# Side-chain requirements of a minibinder against a TipAS domain

The target is a TipAS antibiotic-recognition domain-containing protein from Actinomycetota.

Target sequence: MTDSFDAADHEPEARQRWGDTDEYRESARRTAAYTKADWAQIGREADEINQSFLELMARGTPAGETTATVDRHRDHISKWFYECTPEIHAGLGQMYIEDARFTENIDKAGVGLARYMADAIAARYRD

Starting minibinder: MSKKEKAIKKLKDLAEEFEEAFEEGDEEKVDELIDKLFKAMDEIKDDIDDDDDDDDDDDDDLNIAIFAVNRIAILLALLFIRKLRKQ

Folding the sequences together gives this model.
Amino acid sequence: MTDSFDAADHEPEARQRWGDTDEYRESARRTAAYTKADWAQIGREADEINQSFLELMARGTPAGETTATVDRHRDHISKWFYECTPEIHAGLGQMYIEDARFTENIDKAGVGLARYMADAIAARYRD
Amino acid sequence: MSKKEKAIKKLKDLAEEFEEAFEEGDEEKVDELIDKLFKAMDEIKDDIDDDDDDDDDDDDDLNIAIFAVNRIAILLALLFIRKLRKQ
């Protein structure tokens, strides 16, 4: 758990890539202090958000009509890991469908979930 | 060492390798490590059935594995955003 702090300290030439390292360092800093109870709460909140997406998907809710759940997904990341800006959040959603390894992992919870989440997140920031 | 303990150790070792590759900007190694990380996660899910190793001390090890998986997902999101910014 503490090895990421050491990696963050050895980055003089990479300082010009500040955006990537800032969120990385923040997440490493926050998660190093989390207790077992914190991780349980993180997991429970993530499960609740995933269930909300699955229920919306099962009801046939258009991906563009999921603002509340998309905002909960972003707020969960910002609460626990790093400031998840709209730009970062949109990039995360694209990753879910552009890399089949992530798509397949997410879809273990429900076939088509990764695509639905990606479409929902993209719709949130299109306007 | 149990299957669970081996899988958690493998995840921790892979997370360290991922951080080094990420710092070096070695995209090929990062891509290779992503494959290994997902394989390790699949092995953990298959091996960490609460019925097989049901024990309260196992909750600590499970939380460590969940932390490693979430941290890796965050690092990959950062890598992807970095690629978008360079386009």

All structures and outcomes described here are computed predictions, not measurements.

## Helix 2 and the face around target R101

The first variant is F38L+M41V+D60E+R82Q. Binder F38 packs on target R101, F102 and N105, while M41 grazes target N105, R82 grazes target R17 and D20, and D60 has no steady partner. The binder is predicted to end up binding worse, so the start remains the working design. No reliable pose emerges, and no single mutation can be blamed.

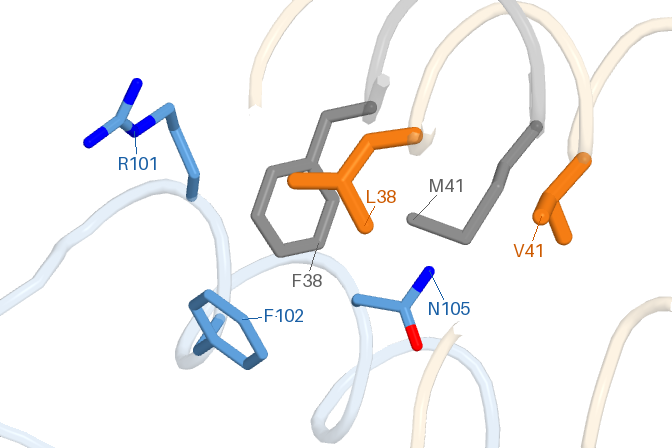
F38L and M41V near target R101, F102 and N105, with old side chains gray, new ones orange and target residues blue. Each close-up shows one of several predicted models, with close polar atoms joined by dashes; only those that persist from model to model count as bonds in the text.

D31T+F38Q+D42E+F67Y alters F38, the salt bridges from binder D31 and D42 to target R101 and K108, and F67, which rests on target W39. We would expect binding to be much weaker than the working design's. The pose is uncertain, but losing an acid and an aromatic ring beside target R101 is a plausible cost.

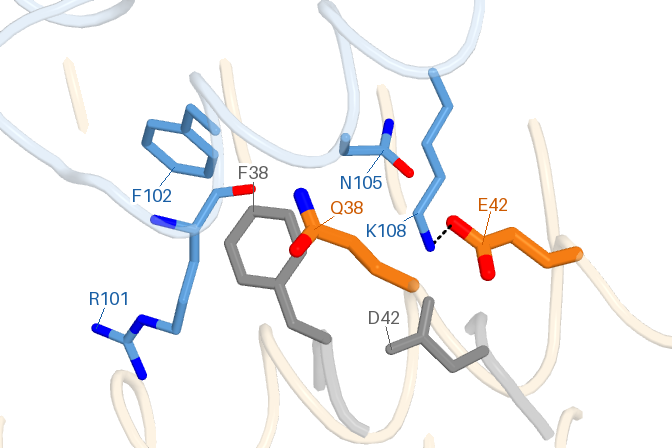
F38Q and D42E with target R101, F102, N105 and K108.

E19M+F38N+L78G+F80V again replaces F38, along with binder E19 (on target Y24), L78 (on target E23 and Y24) and F80 (on target M95). The combination is predicted to be strongly unfavorable. With no dependable pose, we can only infer that it removes too much nonpolar surface; glycine may also loosen helix 3.

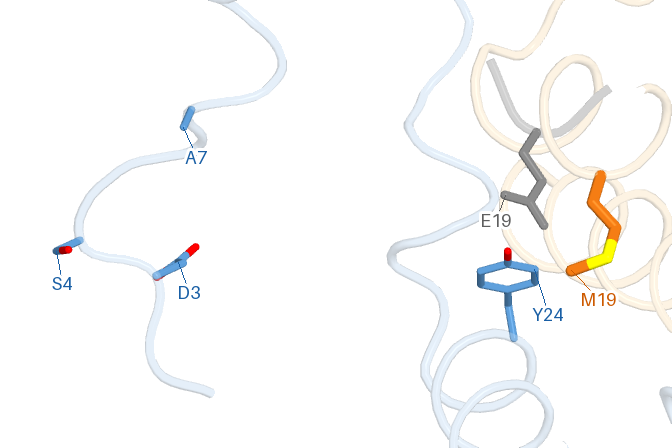
E19M with target D3, S4, A7 and Y24.

## Helix 3 and its neighbors

In G25E+I81V, binder loop residue G25 just reaches target R17, and I81 in helix 3 packs on target I88 and G91. The binder is modelled as binding about as well as before, and the variant is not kept. In a shifted pose, E25 finds no steady partner and V81 retains only target I88, which may be enough for this position.

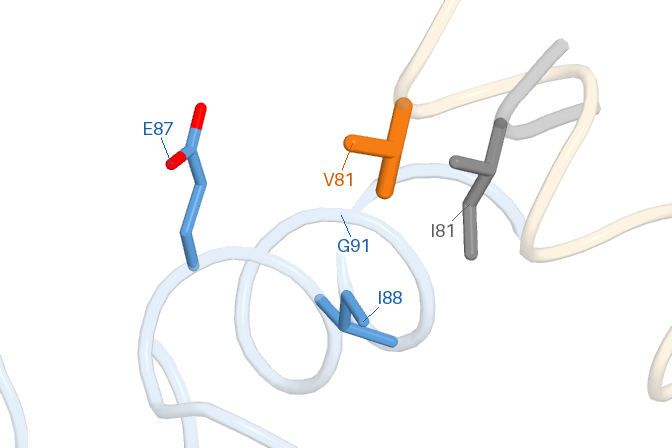
I81V with target E87, I88 and G91.

F22Y+R71Q+L76E changes binder F22 and R71, neither steadily in contact, and L76, which lies on target F102. Expected binding is on par with the working design's, which stays. The pose moves: Y22 packs on target W18 and Y24, with a backbone hydrogen bond to W18, and Q71 hydrogen-bonds to target S27. E76 packs on target M95 and F102 but sits near the like-charged target D99, which may offset the gains.

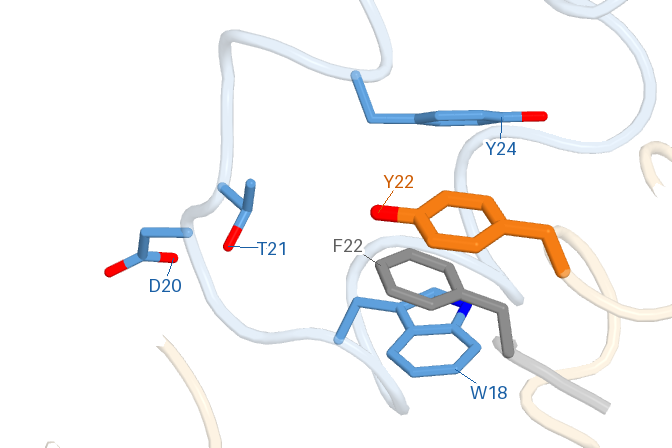
F22Y with target W18, D20, T21 and Y24.

F38L+A77H revisits the F38 ring and enlarges binder A77, which brushes target L92 and M95. The pair is predicted to be neutral and is set aside. After a shift in pose, L38 keeps target R101 and N105 but not F102, H77 has no steady contact, and binder I74 leaves target Y82. Leucine thus seems tolerable at 38, at least in this pairing.

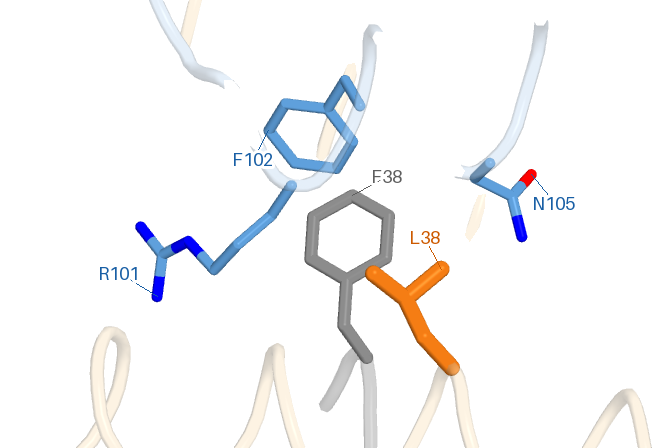
F38L with target R101, F102 and N105.

## Around target W39, Y24 and Y82

I64E+F67G+R71Y changes one face of helix 3, where F67 packs on target W39 and neither I64 nor R71 has a steady partner. The binder is predicted to bind far better, and this becomes the working design. In a new pose, Y71 packs on target S27, T31, W39 and F81 and hydrogen-bonds to S27. E64 lies on target K36, G67 skims target W39, I42 and G43, and binder N63 and I66 gain target A40 and G43. Removing the ring at 67 may let the helix settle closer while Y71 supplies the aromatic packing, though the mutations are not tested separately.

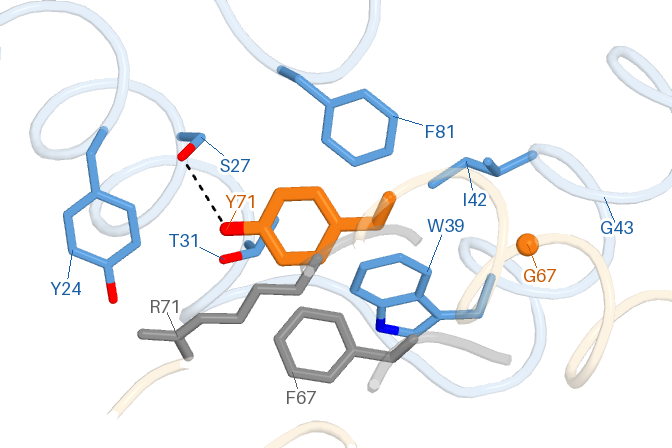
R71Y and F67G with target S27, T31, W39, I42, G43 and F81.

G67D+R85E puts acids in place of that glycine and of binder R85, which forms a salt bridge with target E87. Binding is expected to be far weaker than the working design's. No trustworthy pose results, but D67 would crowd a charge against a nonpolar surface, and E85 would turn attraction into repulsion.

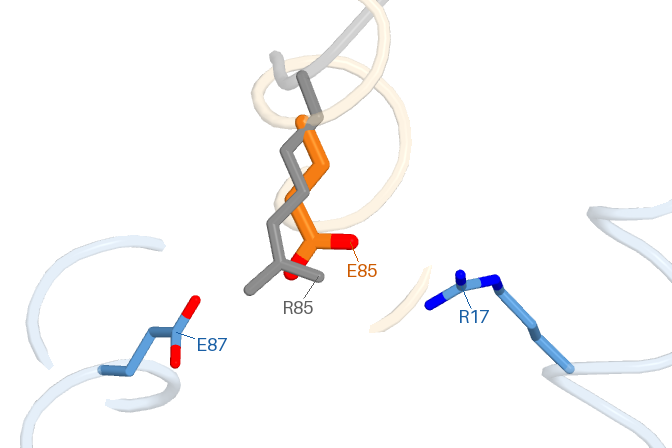
R85E with target R17 and E87.

In E23Y+A73D, binder E23 packs on and hydrogen-bonds to target Y24 and makes a backbone hydrogen bond to target R17; A73 packs on target F102. The pair is computed to be unfavorable. Y23 packs on target G19 and Y24 without those hydrogen bonds, D73 presses a charge against target F102, and binder N63 loses target G43. Either mutation could account for the decline.

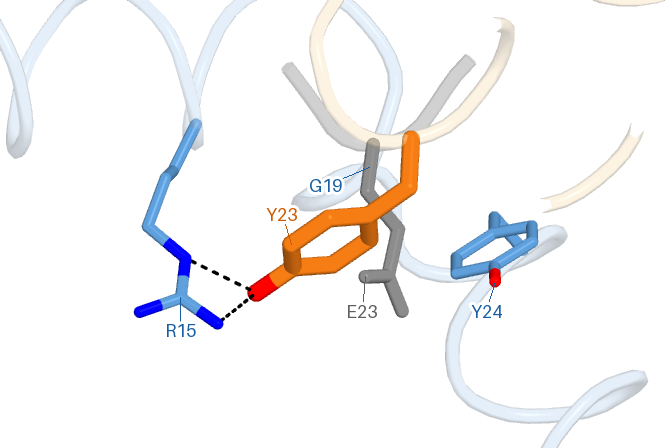
E23Y with target R15, G19 and Y24.

F22H+D42Y+L78F+R82H affects binder F22 (now on target W18 and Y24), the D42 bridge to target K108, L78 (on target E23, Y82 and I88) and R82 (grazing target Q16, W18 and T21). The binder ends up with much worse predicted binding. The pose is unresolved, so the lost charge pair and crowding at 78 are only candidate causes.

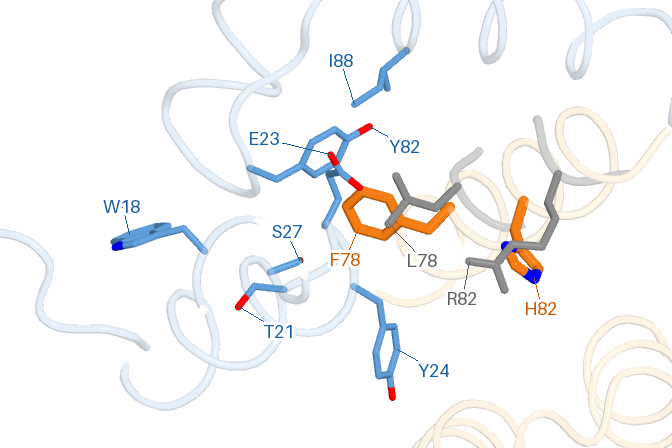
L78F and R82H with target W18, T21, E23, Y24, Y82 and I88.

G67I+I74Y enlarges the glycine beside target W39 and binder I74, which packs on target I77, F81 and Y82, with a backbone hydrogen bond to Y82. We would expect binding far below the working design's. The binder shifts, leaving I67 without a steady partner and Y74 on target Y96. Binder F22 and E23 lose target Y24, and binder D31 nears the like-charged target D99. The added bulk probably does not fit the previous pose.

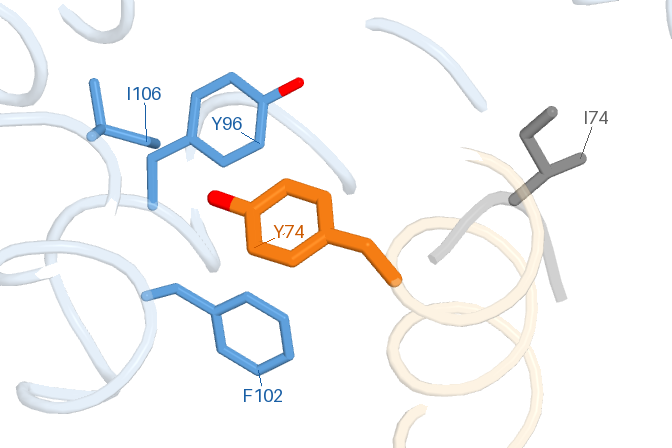
I74Y with target Y96, F102 and I106, the old binder being laid onto the new pose.

E64M+I74A changes binder E64, on target K36, and shortens the same I74. The pair is predicted to be favorable and joins the working design. M64 spans target K36, W39 and A40, while A74 keeps its packing and backbone hydrogen bond with target Y82. Binder F80 and R82 gain target G91 and W18, though hydrogen bonds from binder E23, N70 and Y71 are lost. Broader nonpolar contact at 64 and a closer fit at 74 may both contribute.

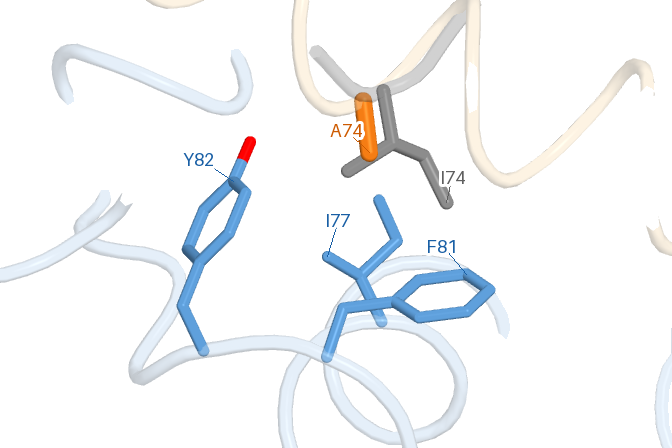
I74A with target I77, F81 and Y82.

## The edges of the interface

D60M+N63H+L75Y replaces binder D60 (lightly touching target A40 and R44), N63 (on target A40, G43 and R44) and L75 (on target Y24). The binder is modelled as binding far worse. Yet M60 packs on target K36, A37 and A40, H63 keeps the asparagine's partners, and Y75 adds target S27. Binder E23 loses target G19, but the contacts do not explain so large a drop.

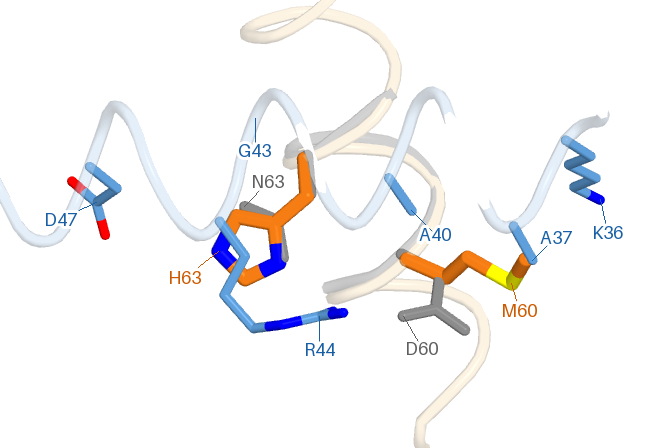
N63H and D60M with target K36, A37, A40, G43, R44 and D47.

In A15R+G25E+K45E+L76M, binder A15 has no steady partner, G25 grazes target W18, K45 grazes target K108, and L76 packs on target M95 and F102. Binding is expected to be stronger than the working design's, and all four mutations are carried forward. R15 packs on target W39, and M76 keeps target M95. E25 packs on target R17 and W18 and hydrogen-bonds to the W18 backbone, while E45 replaces a like-charge pairing with a salt bridge to target K108. These new contacts probably share the credit. G25E found no partner earlier, so its role seems to depend on the pose.

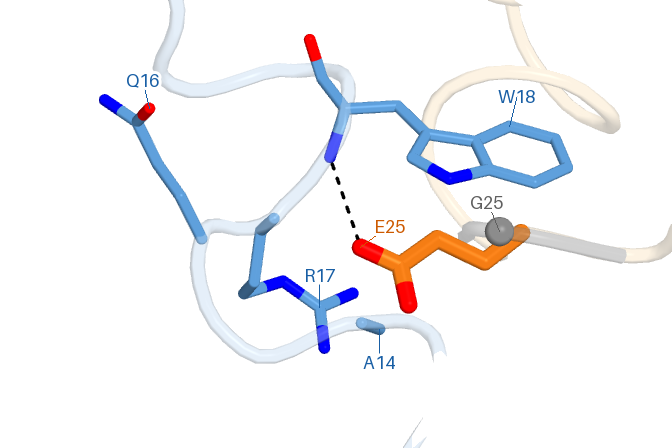
G25E with target A14, Q16, R17 and W18.

N70Y+F80Y changes binder N70, which skims target A46, H76 and F81, and F80, which packs on target G91, Q94, M95 and E98. The pair is computed to be neutral and is not adopted. Y70 packs on target A46 and H76 and hydrogen-bonds to target N50. Y80 hydrogen-bonds to target E98 but loses G91, and binder A74 comes off target F81. The gains and losses may cancel.

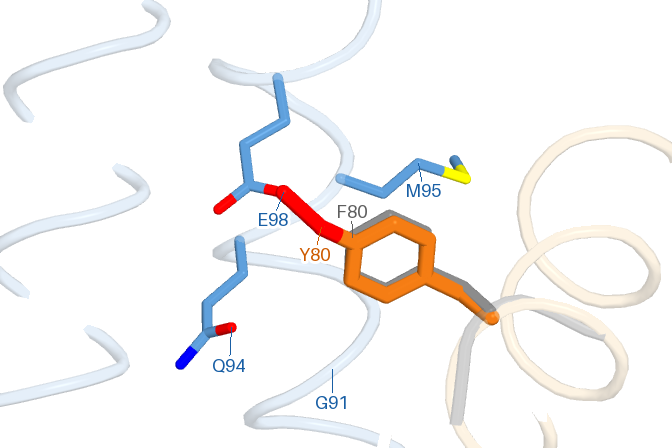
F80Y with target G91, Q94, M95 and E98.

E23W+E25G+M64A replaces binder E23 (hydrogen-bonded to target R17 and Y24), E25 (on target R17 and W18) and M64 (on target K36, W39 and A40). The binder is predicted to bind much worse, so the working design stands. W23 packs on target G19 and Y24 without hydrogen bonds, G25 makes only glancing contact, and A64 loses target K36. Binder R82 also loses its hydrogen bond to the target Q16 backbone. A new salt bridge from binder D61 to target K36 apparently cannot compensate.

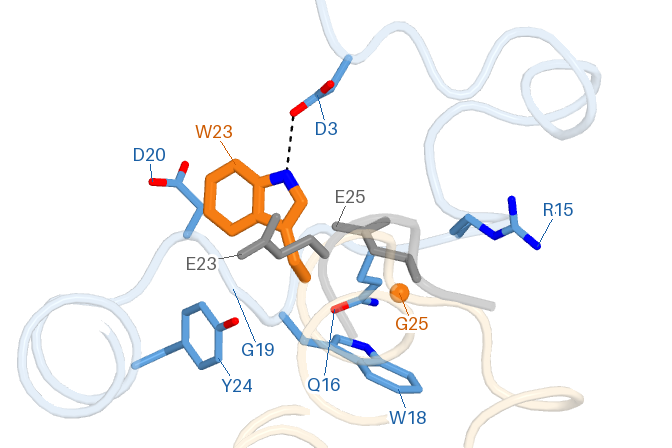
E23W and E25G with target R15, Q16, W18, G19 and Y24.

## The complete interface

The best design carries A15R+G25E+K45E+I64M+F67G+R71Y+I74A+L76M. Its interface is confidently modelled, and its predicted binding is far better than the start's.

Final sequence: MSKKEKAIKKLKDLREEFEEAFEEEDEEKVDELIDKLFKAMDEIEDDIDDDDDDDDDDDDDLNMAIGAVNYIAALMALLFIRKLRKQ

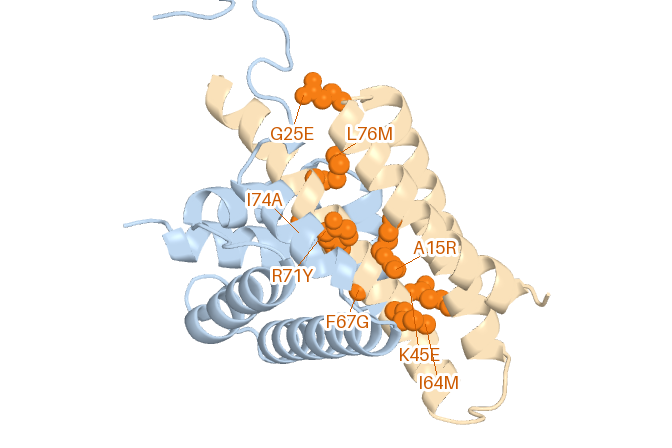
The final complex, with the target pale blue, the binder pale orange and side chains that differ from the start as orange spheres.

Because every variant combines mutations, the preferences at single positions are inferences. On helix 3, the predictions favor an aromatic residue at binder position 71 against target T31, W39 and F81, methionine at 64, and very small residues at 67 and 74. Nonpolar side chains at 73, 75, 76, 78, 80 and 81 cover target Y24, I88, M95 and F102, and R85 pairs with target E87.

On helix 2, they favor acids at 31 and 35 for target R101 and at 42 and 45 for target K108, with phenylalanine or possibly leucine at 38. Near target R17, W18 and Y24, they favor a ring at binder position 22 and hydrogen-bonding glutamates at 23 and 25.

The predictions argue against bulk at binder positions 67 and 74, acids at 67, 73 or 85, polar residues at 38 and aromatic rings at 23. They also caution against enlarging side chains simply to add contacts, which can leave expected binding unchanged or much weaker.